User: An arginine on one of the target's helices meets both backbone and side chains of this nanobody. What are the two molecules?

The target is a STAS/SEC14 domain-containing protein from Erythrobacter: MNSLTTRHKVSRNVETGEVYFAISGFWKLEEMQAFLRELNEAAAPIVAQRTPIRVSGEMEGFVPQDRQTGEVIRDHLMMSRKYGLQRVAIVTAPVLVKLQYRRLSQGIEVEFFDSRNEAIAWLRRP

The starting nanobody is: QVQLVESGGGLVQPGRSLRLSCAASGYILGDYWVAWYRQAPGKQRELVASIDDVGGTYYADSVKGRFTISRDNGKNTVYLQMNSLKPEDTAVYYCNVPGEDYWGQGTQVTVSS

The two are predicted to dock like this:
Amino acid sequence: MNSLTTRHKVSRNVETGEVYFAISGFWKLEEMQAFLRELNEAAAPIVAQRTPIRVSGEMEGFVPQDRQTGEVIRDHLMMSRKYGLQRVAIVTAPVLVKLQYRRLSQGIEVEFFDSRNEAIAWLRRP
Amino acid sequence: QVQLVESGGGLVQPGRSLRLSCAASGYILGDYWVAWYRQAPGKQRELVASIDDVGGTYYADSVKGRFTISRDNGKNTVYLQMNSLKPEDTAVYYCNVPGEDYWGQGTQVTVSS
């Protein structure tokens, strides 16, 4: 559909219960599903500890995804809540991405930030 | 590749209304977010309004209360109803699926006495 290049990174800190990602572009459904599996793999040690999971995502260059891809993201967020997802900090999301993500993440504590430092501080609050 | 064609622009006096249309060929707009942008001479293109895949809407502060975005899936068309037009609304208006790297010619709106 779109020619925007997709990019992503995933990492985690098991000690703090944190998972980090960065994404950009317009994604095909299969690409999104593979990325979400990477997030699951990153979270697995934290899930095994049965401790809260805190997520920070950077979304510079991300755009609203189509209906089907959006539904997959929503389903993944709802499942993640069952496995201990506590809160999500989103960094540098464009305005339309904020609107889409708020809709997809209803019922989860989500906040948007312009800087990584602010997001991490918020993520770590009691 | 998606083709979006804008129409409905024109020259109008302040306080009047115009309705812009964004017609698509190549896919079904109802599955996508559609946004109207505008670009005045010497300025960057700015987001004006959007409608998402479930009918949710967004408006820039400068147009909120005056502009209404809507969708007619039967005609595969998105509309921008522009009421109470002001000289600062003068611009070329474009519709676009966010993330699409193709932009049409747009439709000129001029608000002048």

Model: That arginine is the target's Arg67, which meets the binder's Gly30, Asp31 and Asp53. The site also includes helical Val95, Leu96, Leu99, Gln100 and Arg103, and loops bearing the N-terminus, Phe26 and Val63 to Asp66. Numbering is sequential along each chain, without an antibody scheme. All structures and binding effects here are model predictions, not experimental findings. Each step swaps binder residues in the reference, the best design so far.

User: What happens with tyrosine in place of Gly99? This CDR3 glycine only grazes the target's Asn2, Leu4 and Val63.

Model: The variant is predicted to bind worse, and the model cannot place it confidently. There may be too little room for an aromatic ring.

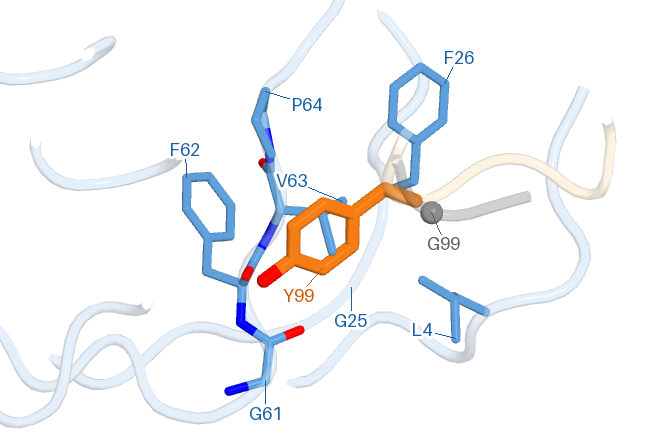
Tyrosine in place of Gly99, overlaid on the reference pose, with the old side chain gray, the new one orange and target residues such as Leu4, Phe26 and Val63 blue. Each close-up shows one of several predicted models, with close polar atoms joined by dashes; the description keeps to bonds found in a majority of the models.

User: And asparagine in place of Asp53? This CDR2 residue rests against the target's Arg67, hydrogen-bonds to it through backbone, and forms a salt bridge with Arg103.

Model: Predicted affinity is lower, with no reliable pose. Asparagine keeps the shape but drops the charge, which probably matters between two arginines.

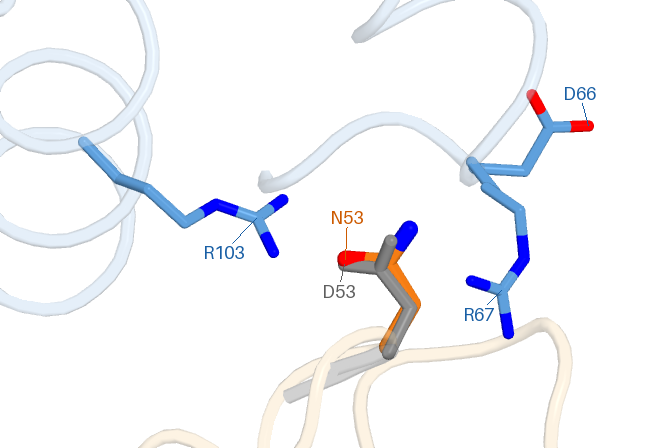
Asparagine in place of Asp53, overlaid on the reference pose near the target's Arg67 and Arg103.

User: Its neighbor also makes a salt bridge with the target's Arg103. What about lysine in place of Asp52?

Model: That is expected to be a weaker binder, and its placement is uncertain. Reversing the charge likely turns attraction into repulsion.

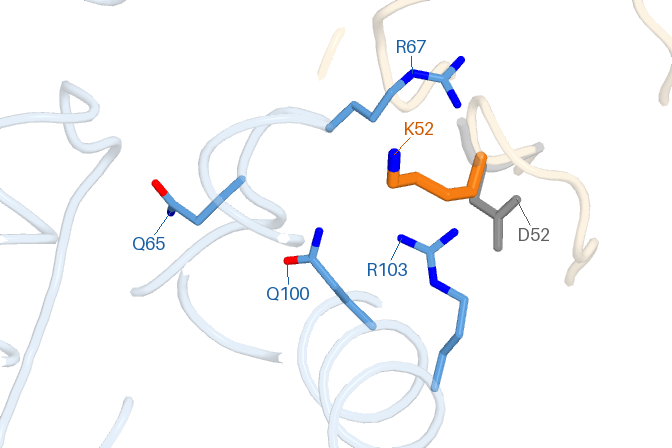
Lysine in place of Asp52, overlaid on the reference pose near the target's Gln100 and Arg103.

User: How about leucine in place of Pro98, which lies against the target's Pro64?

Model: It is less likely to bind, by the model, and no dependable pose emerges. Proline's ring restricts the backbone, so it may be holding CDR3 in shape.

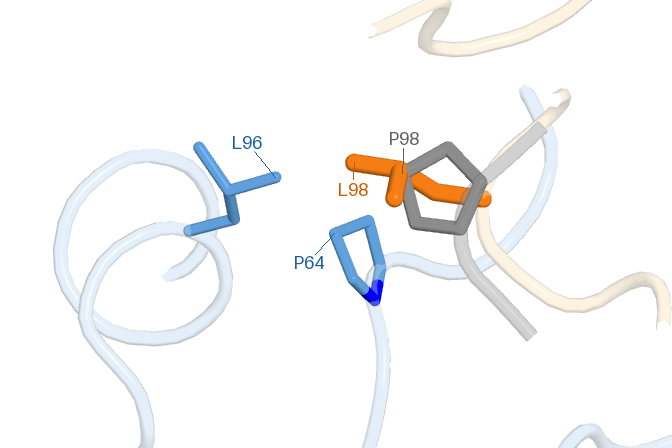
Leucine in place of Pro98, overlaid on the reference pose beside the target's Pro64 and Leu96.

User: Next is aspartate in place of Val54, a CDR2 residue that leans on the target's Arg103.

Model: This swap is predicted to strengthen binding, and the variant becomes the reference. Asp54 only brushes Arg103, so direct contacts do not explain the gain. Extra negative charge near the arginines may help at longer range.

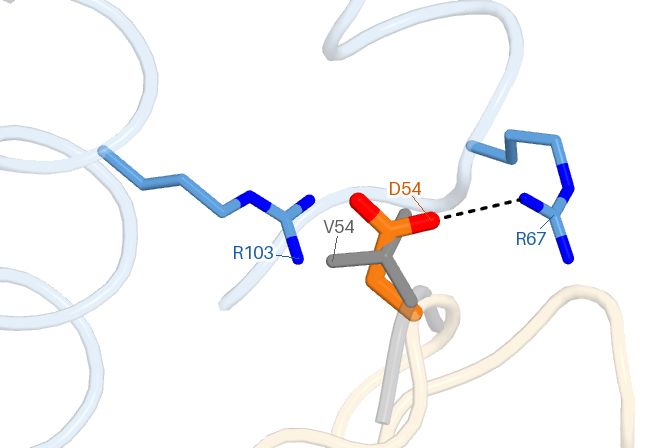
Aspartate in place of Val54, with the target's Arg67 and Arg103.

User: What of glycine in place of Trp33? This CDR1 tryptophan covers the target's Pro64, Leu96, Leu99 and Gln100.

Model: Predicted affinity is far lower, and the model finds no convincing arrangement. Removing the ring presumably leaves a largely hydrophobic patch uncovered.

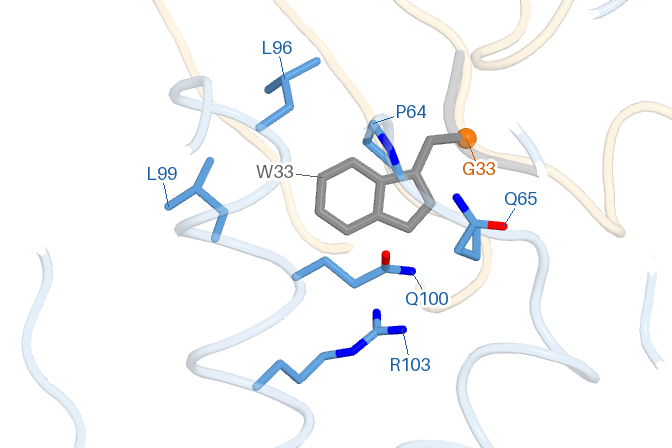
Glycine in place of Trp33, overlaid on the reference pose with the target's Pro64, Leu96, Leu99 and Gln100.

User: Suppose we combine asparagine in place of Gly99 with tyrosine in place of Glu100. The glycine now skims the target's Asn2 to Leu4, Phe26 and Val63, and the glutamate skims Met1 and Asn2.

Model: Predicted affinity is about the same, so the reference stays. Asn99 meets the target's Phe26 and hydrogen-bonds to the Pro64 backbone, while Tyr100 remains peripheral. The binder's Leu47 gains contact with the target's Val95, but Gly30 and Asp31 lose their bonds to Arg67. Gains and losses may cancel.

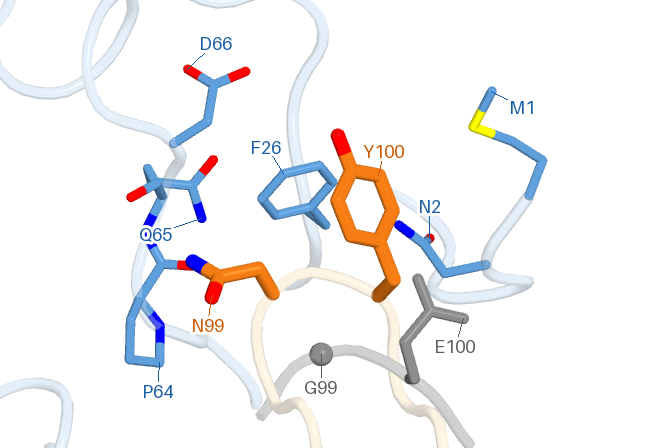
Asparagine in place of Gly99 and tyrosine in place of Glu100, with the old binder overlaid on the new pose near the target's Phe26 and Pro64.

User: And leucine in place of Pro98 with proline in place of Glu100? The originals touch the target's Pro64 and, faintly, Met1 and Asn2.

Model: The pair is predicted to bind far worse, with no trustworthy pose. Leu98 is already unfavorable alone, and moving the proline along the loop may distort it further.

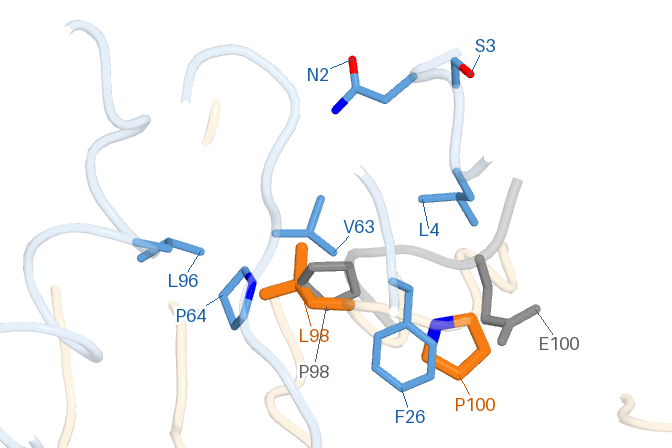
Leucine in place of Pro98 and proline in place of Glu100, near the target's Asn2, Phe26 and Pro64.

User: What about phenylalanine in place of Tyr32 with glycine in place of Glu100? The tyrosine sits against the target's Phe26 and Asp66, while the glutamate hardly reaches the N-terminus.

Model: The variant is predicted to bind about as well, and neither swap is kept. Phe32 retains both contacts, and Gly100 just grazes the target's Leu4. Neither the hydroxyl nor the glutamate seems to contribute much.

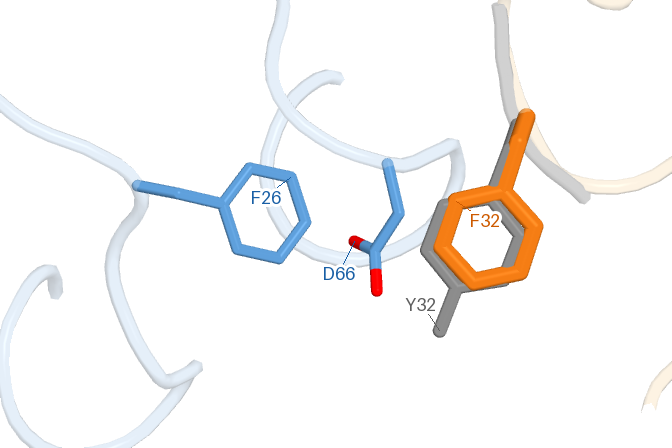
Phenylalanine in place of Tyr32, beside the target's Phe26 and Asp66.

User: Now take glutamate in place of Asp31 and arginine in place of Tyr58. The aspartate holds the target's Arg67 by a salt bridge and a backbone hydrogen bond, and the tyrosine covers Val95, Leu96 and Leu99.

Model: This is expected to be a much weaker binder, and its pose is unresolved. Arginine brings charge to a hydrophobic surface, and glutamate may be too long for the bridge. Either could be responsible.

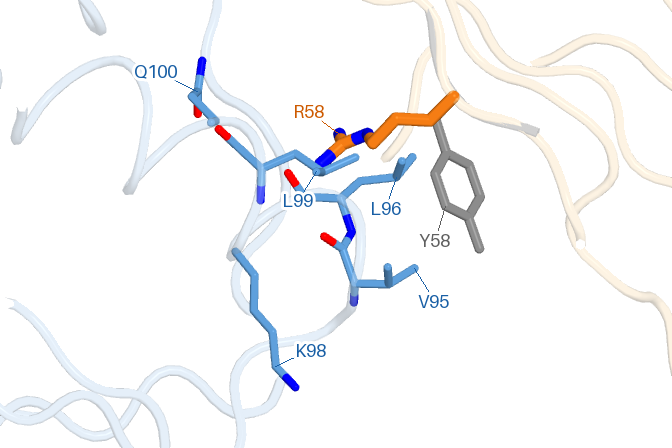
Arginine in place of Tyr58, overlaid on the reference pose by the target's Val95, Leu96 and Leu99.

User: What does leucine in place of Glu100 do? The glutamate still has only glancing contact with the target's Met1 and Asn2.

Model: Predicted affinity is far higher, making this the new reference. Leu100 settles against the target's Phe26, although the binder's Pro98 eases off Pro64. Burying leucine against that ring is the likely gain. Tyrosine, in its earlier pairing, makes no such contact, so shape probably matters too.

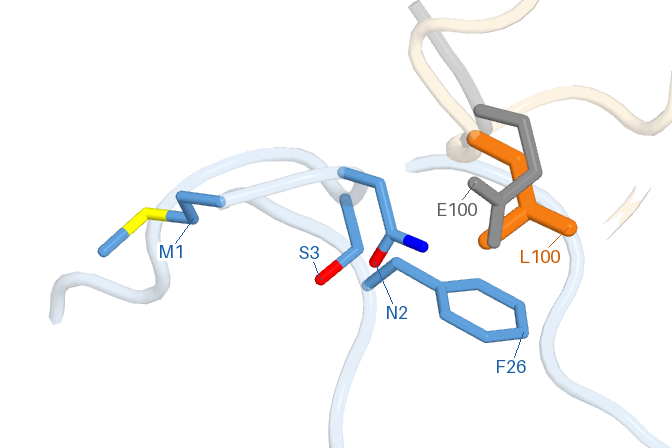
Leucine in place of Glu100, with the target's Met1, Asn2, Ser3 and Phe26.

User: Consider histidine in place of Trp33 with isoleucine in place of Pro98. The tryptophan spans the target's Pro64, Leu96, Leu99 and Gln100, and the proline now lightly touches Phe26, Val63, Pro64 and Leu96.

Model: The result is far less likely to bind, by the model, which settles on no clear pose. A smaller, more polar ring may cover the patch poorly, and the loop may miss its proline. This step cannot separate the two.

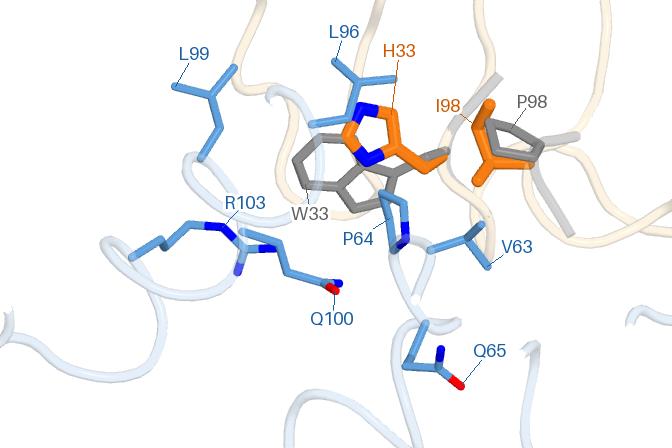
Histidine in place of Trp33 and isoleucine in place of Pro98, near the target's Pro64, Leu96 and Leu99.

User: And serine in place of Ile28 with phenylalanine in place of Tyr32? In CDR1, the isoleucine has no lasting target contact, while the tyrosine meets the target's Phe26 and Asp66.

Model: Together they are predicted to bind better, and both enter the reference. Ser28 also stays clear of the target, Phe32 keeps the same partners, and the binder's Asp31 now also nestles against the target's Arg67. CDR1 may sit slightly differently, but neither swap can be credited alone.

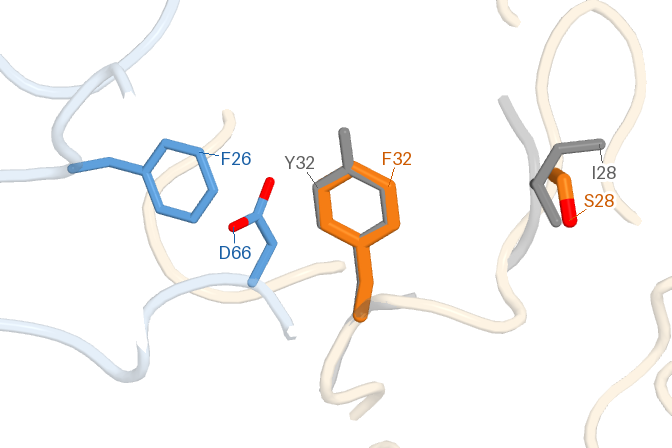
Phenylalanine in place of Tyr32 and serine in place of Ile28, with the target's Phe26 and Asp66.

User: What about glutamate in place of Asp52 with leucine in place of Asp53? Asp52 pairs with the target's Arg103. Asp53 now makes its salt bridge with Arg67, alongside its packing and backbone bond there.

Model: They are predicted to weaken binding greatly, leaving no credible pose. Leucine removes a charge, as asparagine does at that position, and the longer glutamate may fit Arg103 less well.

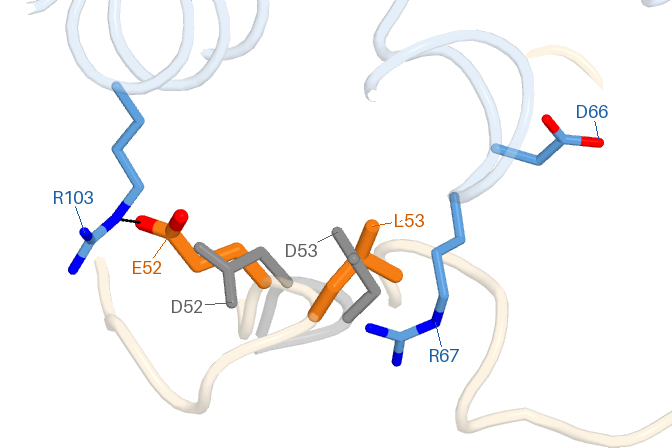
Glutamate in place of Asp52 and leucine in place of Asp53, near the target's Arg67 and Arg103.

User: Then comes arginine in place of Gly30 with arginine in place of Pro98. The glycine's backbone hydrogen-bonds to the target's Arg67, and the proline skims Phe26, Val63, Pro64 and Leu96.

Model: Predicted affinity is much lower, and the binder's position is uncertain. Two bulky positive residues plausibly suit neither Arg67 nor those nonpolar neighbors, though their shares are unknown.

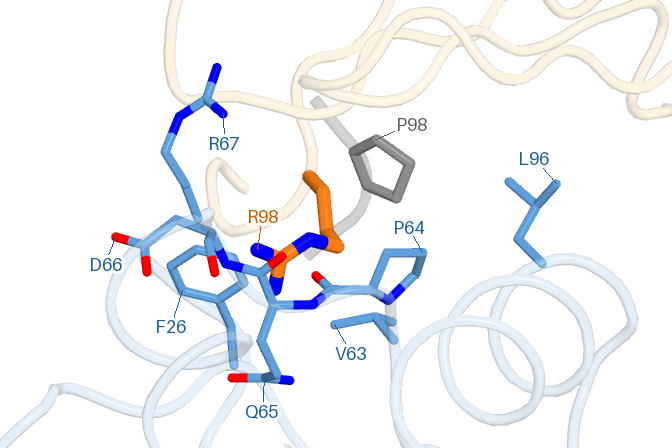
Arginine in place of Pro98, overlaid on the reference pose near the target's Phe26, Val63, Pro64 and Leu96.

User: How does histidine in place of Asp31 fare? The aspartate engages the target's Arg67 through packing, a salt bridge and a backbone hydrogen bond.

Model: It is predicted to bind far worse. His31 merely brushes the target's Asp66 and Arg67. The binder's Tyr58 also loses the target's Leu96, Leu100 loses Phe26, and Asp101 loses a backbone bond to Asn2. This suggests that the aspartate's grip helps seat the whole interface.

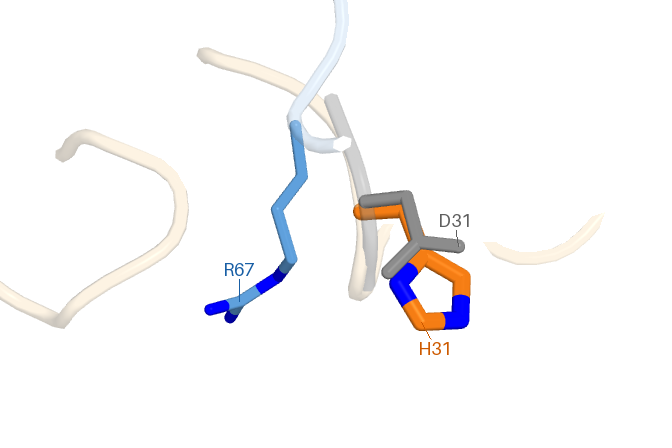
Histidine in place of Asp31, beside the target's Arg67.

User: And serine in place of Asp52 with glutamate in place of Leu100? The aspartate bridges to the target's Arg103, and the leucine rests on Ser3 and Phe26.

Model: A far weaker binder is expected, with no firm pose. Glutamate undoes the earlier favorable swap, and serine cannot form the salt bridge, so both probably contribute.

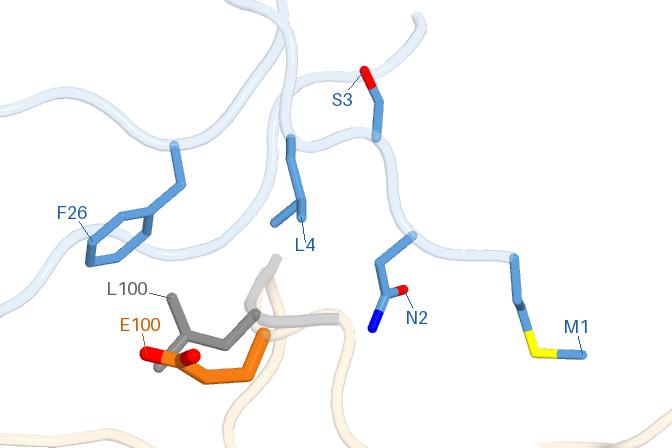
Glutamate in place of Leu100, near the target's Ser3 and Phe26.

User: What about tryptophan in place of Asp53 with valine in place of Pro98? The aspartate is bonded to the target's Arg67, and the proline is only loosely near Phe26, Val63, Pro64 and Leu96.

Model: This variant is much less likely to bind, by the model. Trp53 lies against the target's Asp66 and Arg67 without the salt bridge or backbone bond, and Val98 meets Pro64 and Leu96. The binder's Trp33 and Thr57 reach the target's Arg103, but Trp33 leaves Pro64 and Leu96, and Phe32 leaves Phe26. The new contacts seem to displace better ones.

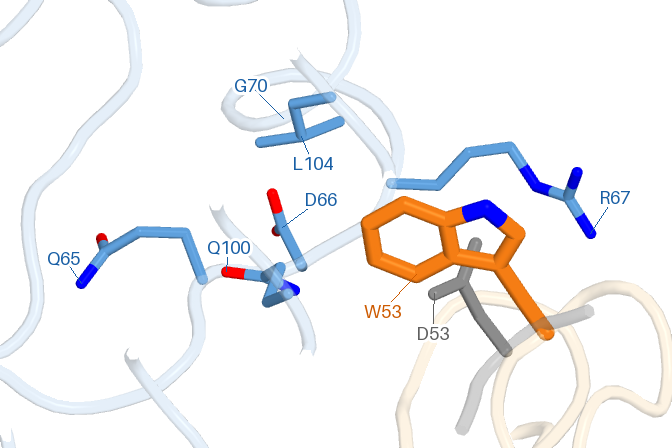
Tryptophan in place of Asp53, with the target's Asp66 and Arg67.

User: And tryptophan in place of Asp53 alone, starting from those same contacts with the target's Arg67?

Model: Predicted affinity is lower, though by less than with the pair. Trp53 packs against the target's Asp66 and Arg67 and keeps the backbone bond, but has no salt bridge. The binder's Pro98 closes on the target's Pro64 and Leu96, while Trp33 and Tyr58 lose Leu96 and Gly99 loses a backbone bond to Leu4. Added bulk apparently cannot replace the charge, and valine probably deepens the loss in the previous step.

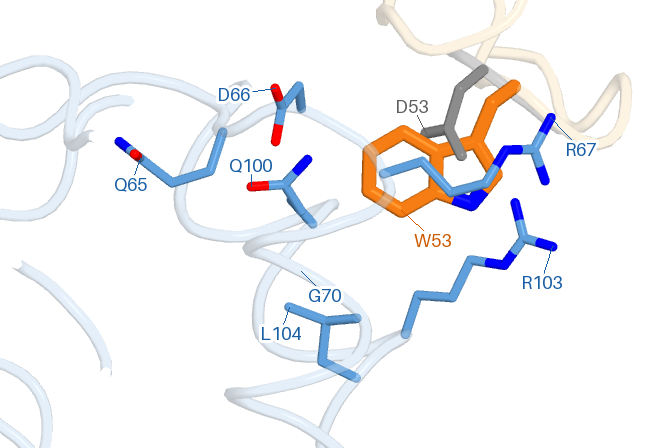
Tryptophan in place of Asp53, with the target's Asp66, Arg67 and Arg103.

User: Which design comes out best?

Model: The one with serine in place of Ile28, phenylalanine in place of Tyr32, aspartate in place of Val54 and leucine in place of Glu100. It is predicted to bind far better than the start, with a confidently modelled interface.

Its sequence is: QVQLVESGGGLVQPGRSLRLSCAASGYSLGDFWVAWYRQAPGKQRELVASIDDDGGTYYADSVKGRFTISRDNGKNTVYLQMNSLKPEDTAVYYCNVPGLDYWGQGTQVTVSS

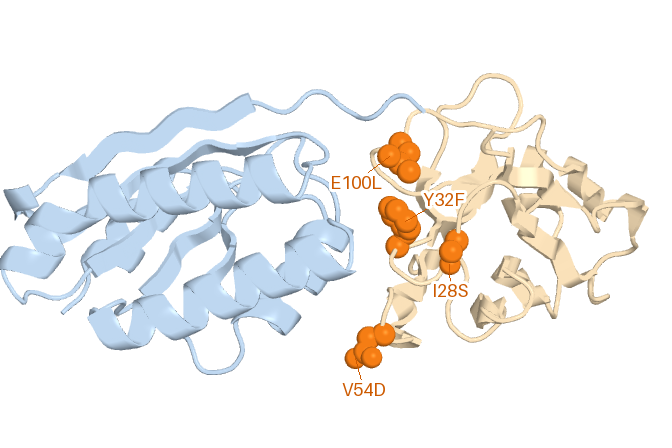
The final complex, with the target pale blue, the binder pale orange and the side chains that differ from the start as orange spheres.

User: So what does this target want from a binder?

Model: The predictions favor aspartates at binder positions 31, 52 and 53, facing the target's Arg67 and Arg103, with another nearby at 54. They favor large aromatics, the binder's Trp33 and Tyr58, over the hydrophobic patch around the target's Leu96 and Leu99. At the target's Phe26, they favor an aromatic ring at binder position 32 and leucine at 100. Pro98 appears worth keeping for loop shape, and Gly30 and Gly99 supply backbone hydrogen bonds. They disfavor neutralizing or reversing the acidic residues, shrinking Trp33, putting a bulky ring at 99, and bringing charge onto the hydrophobic surfaces.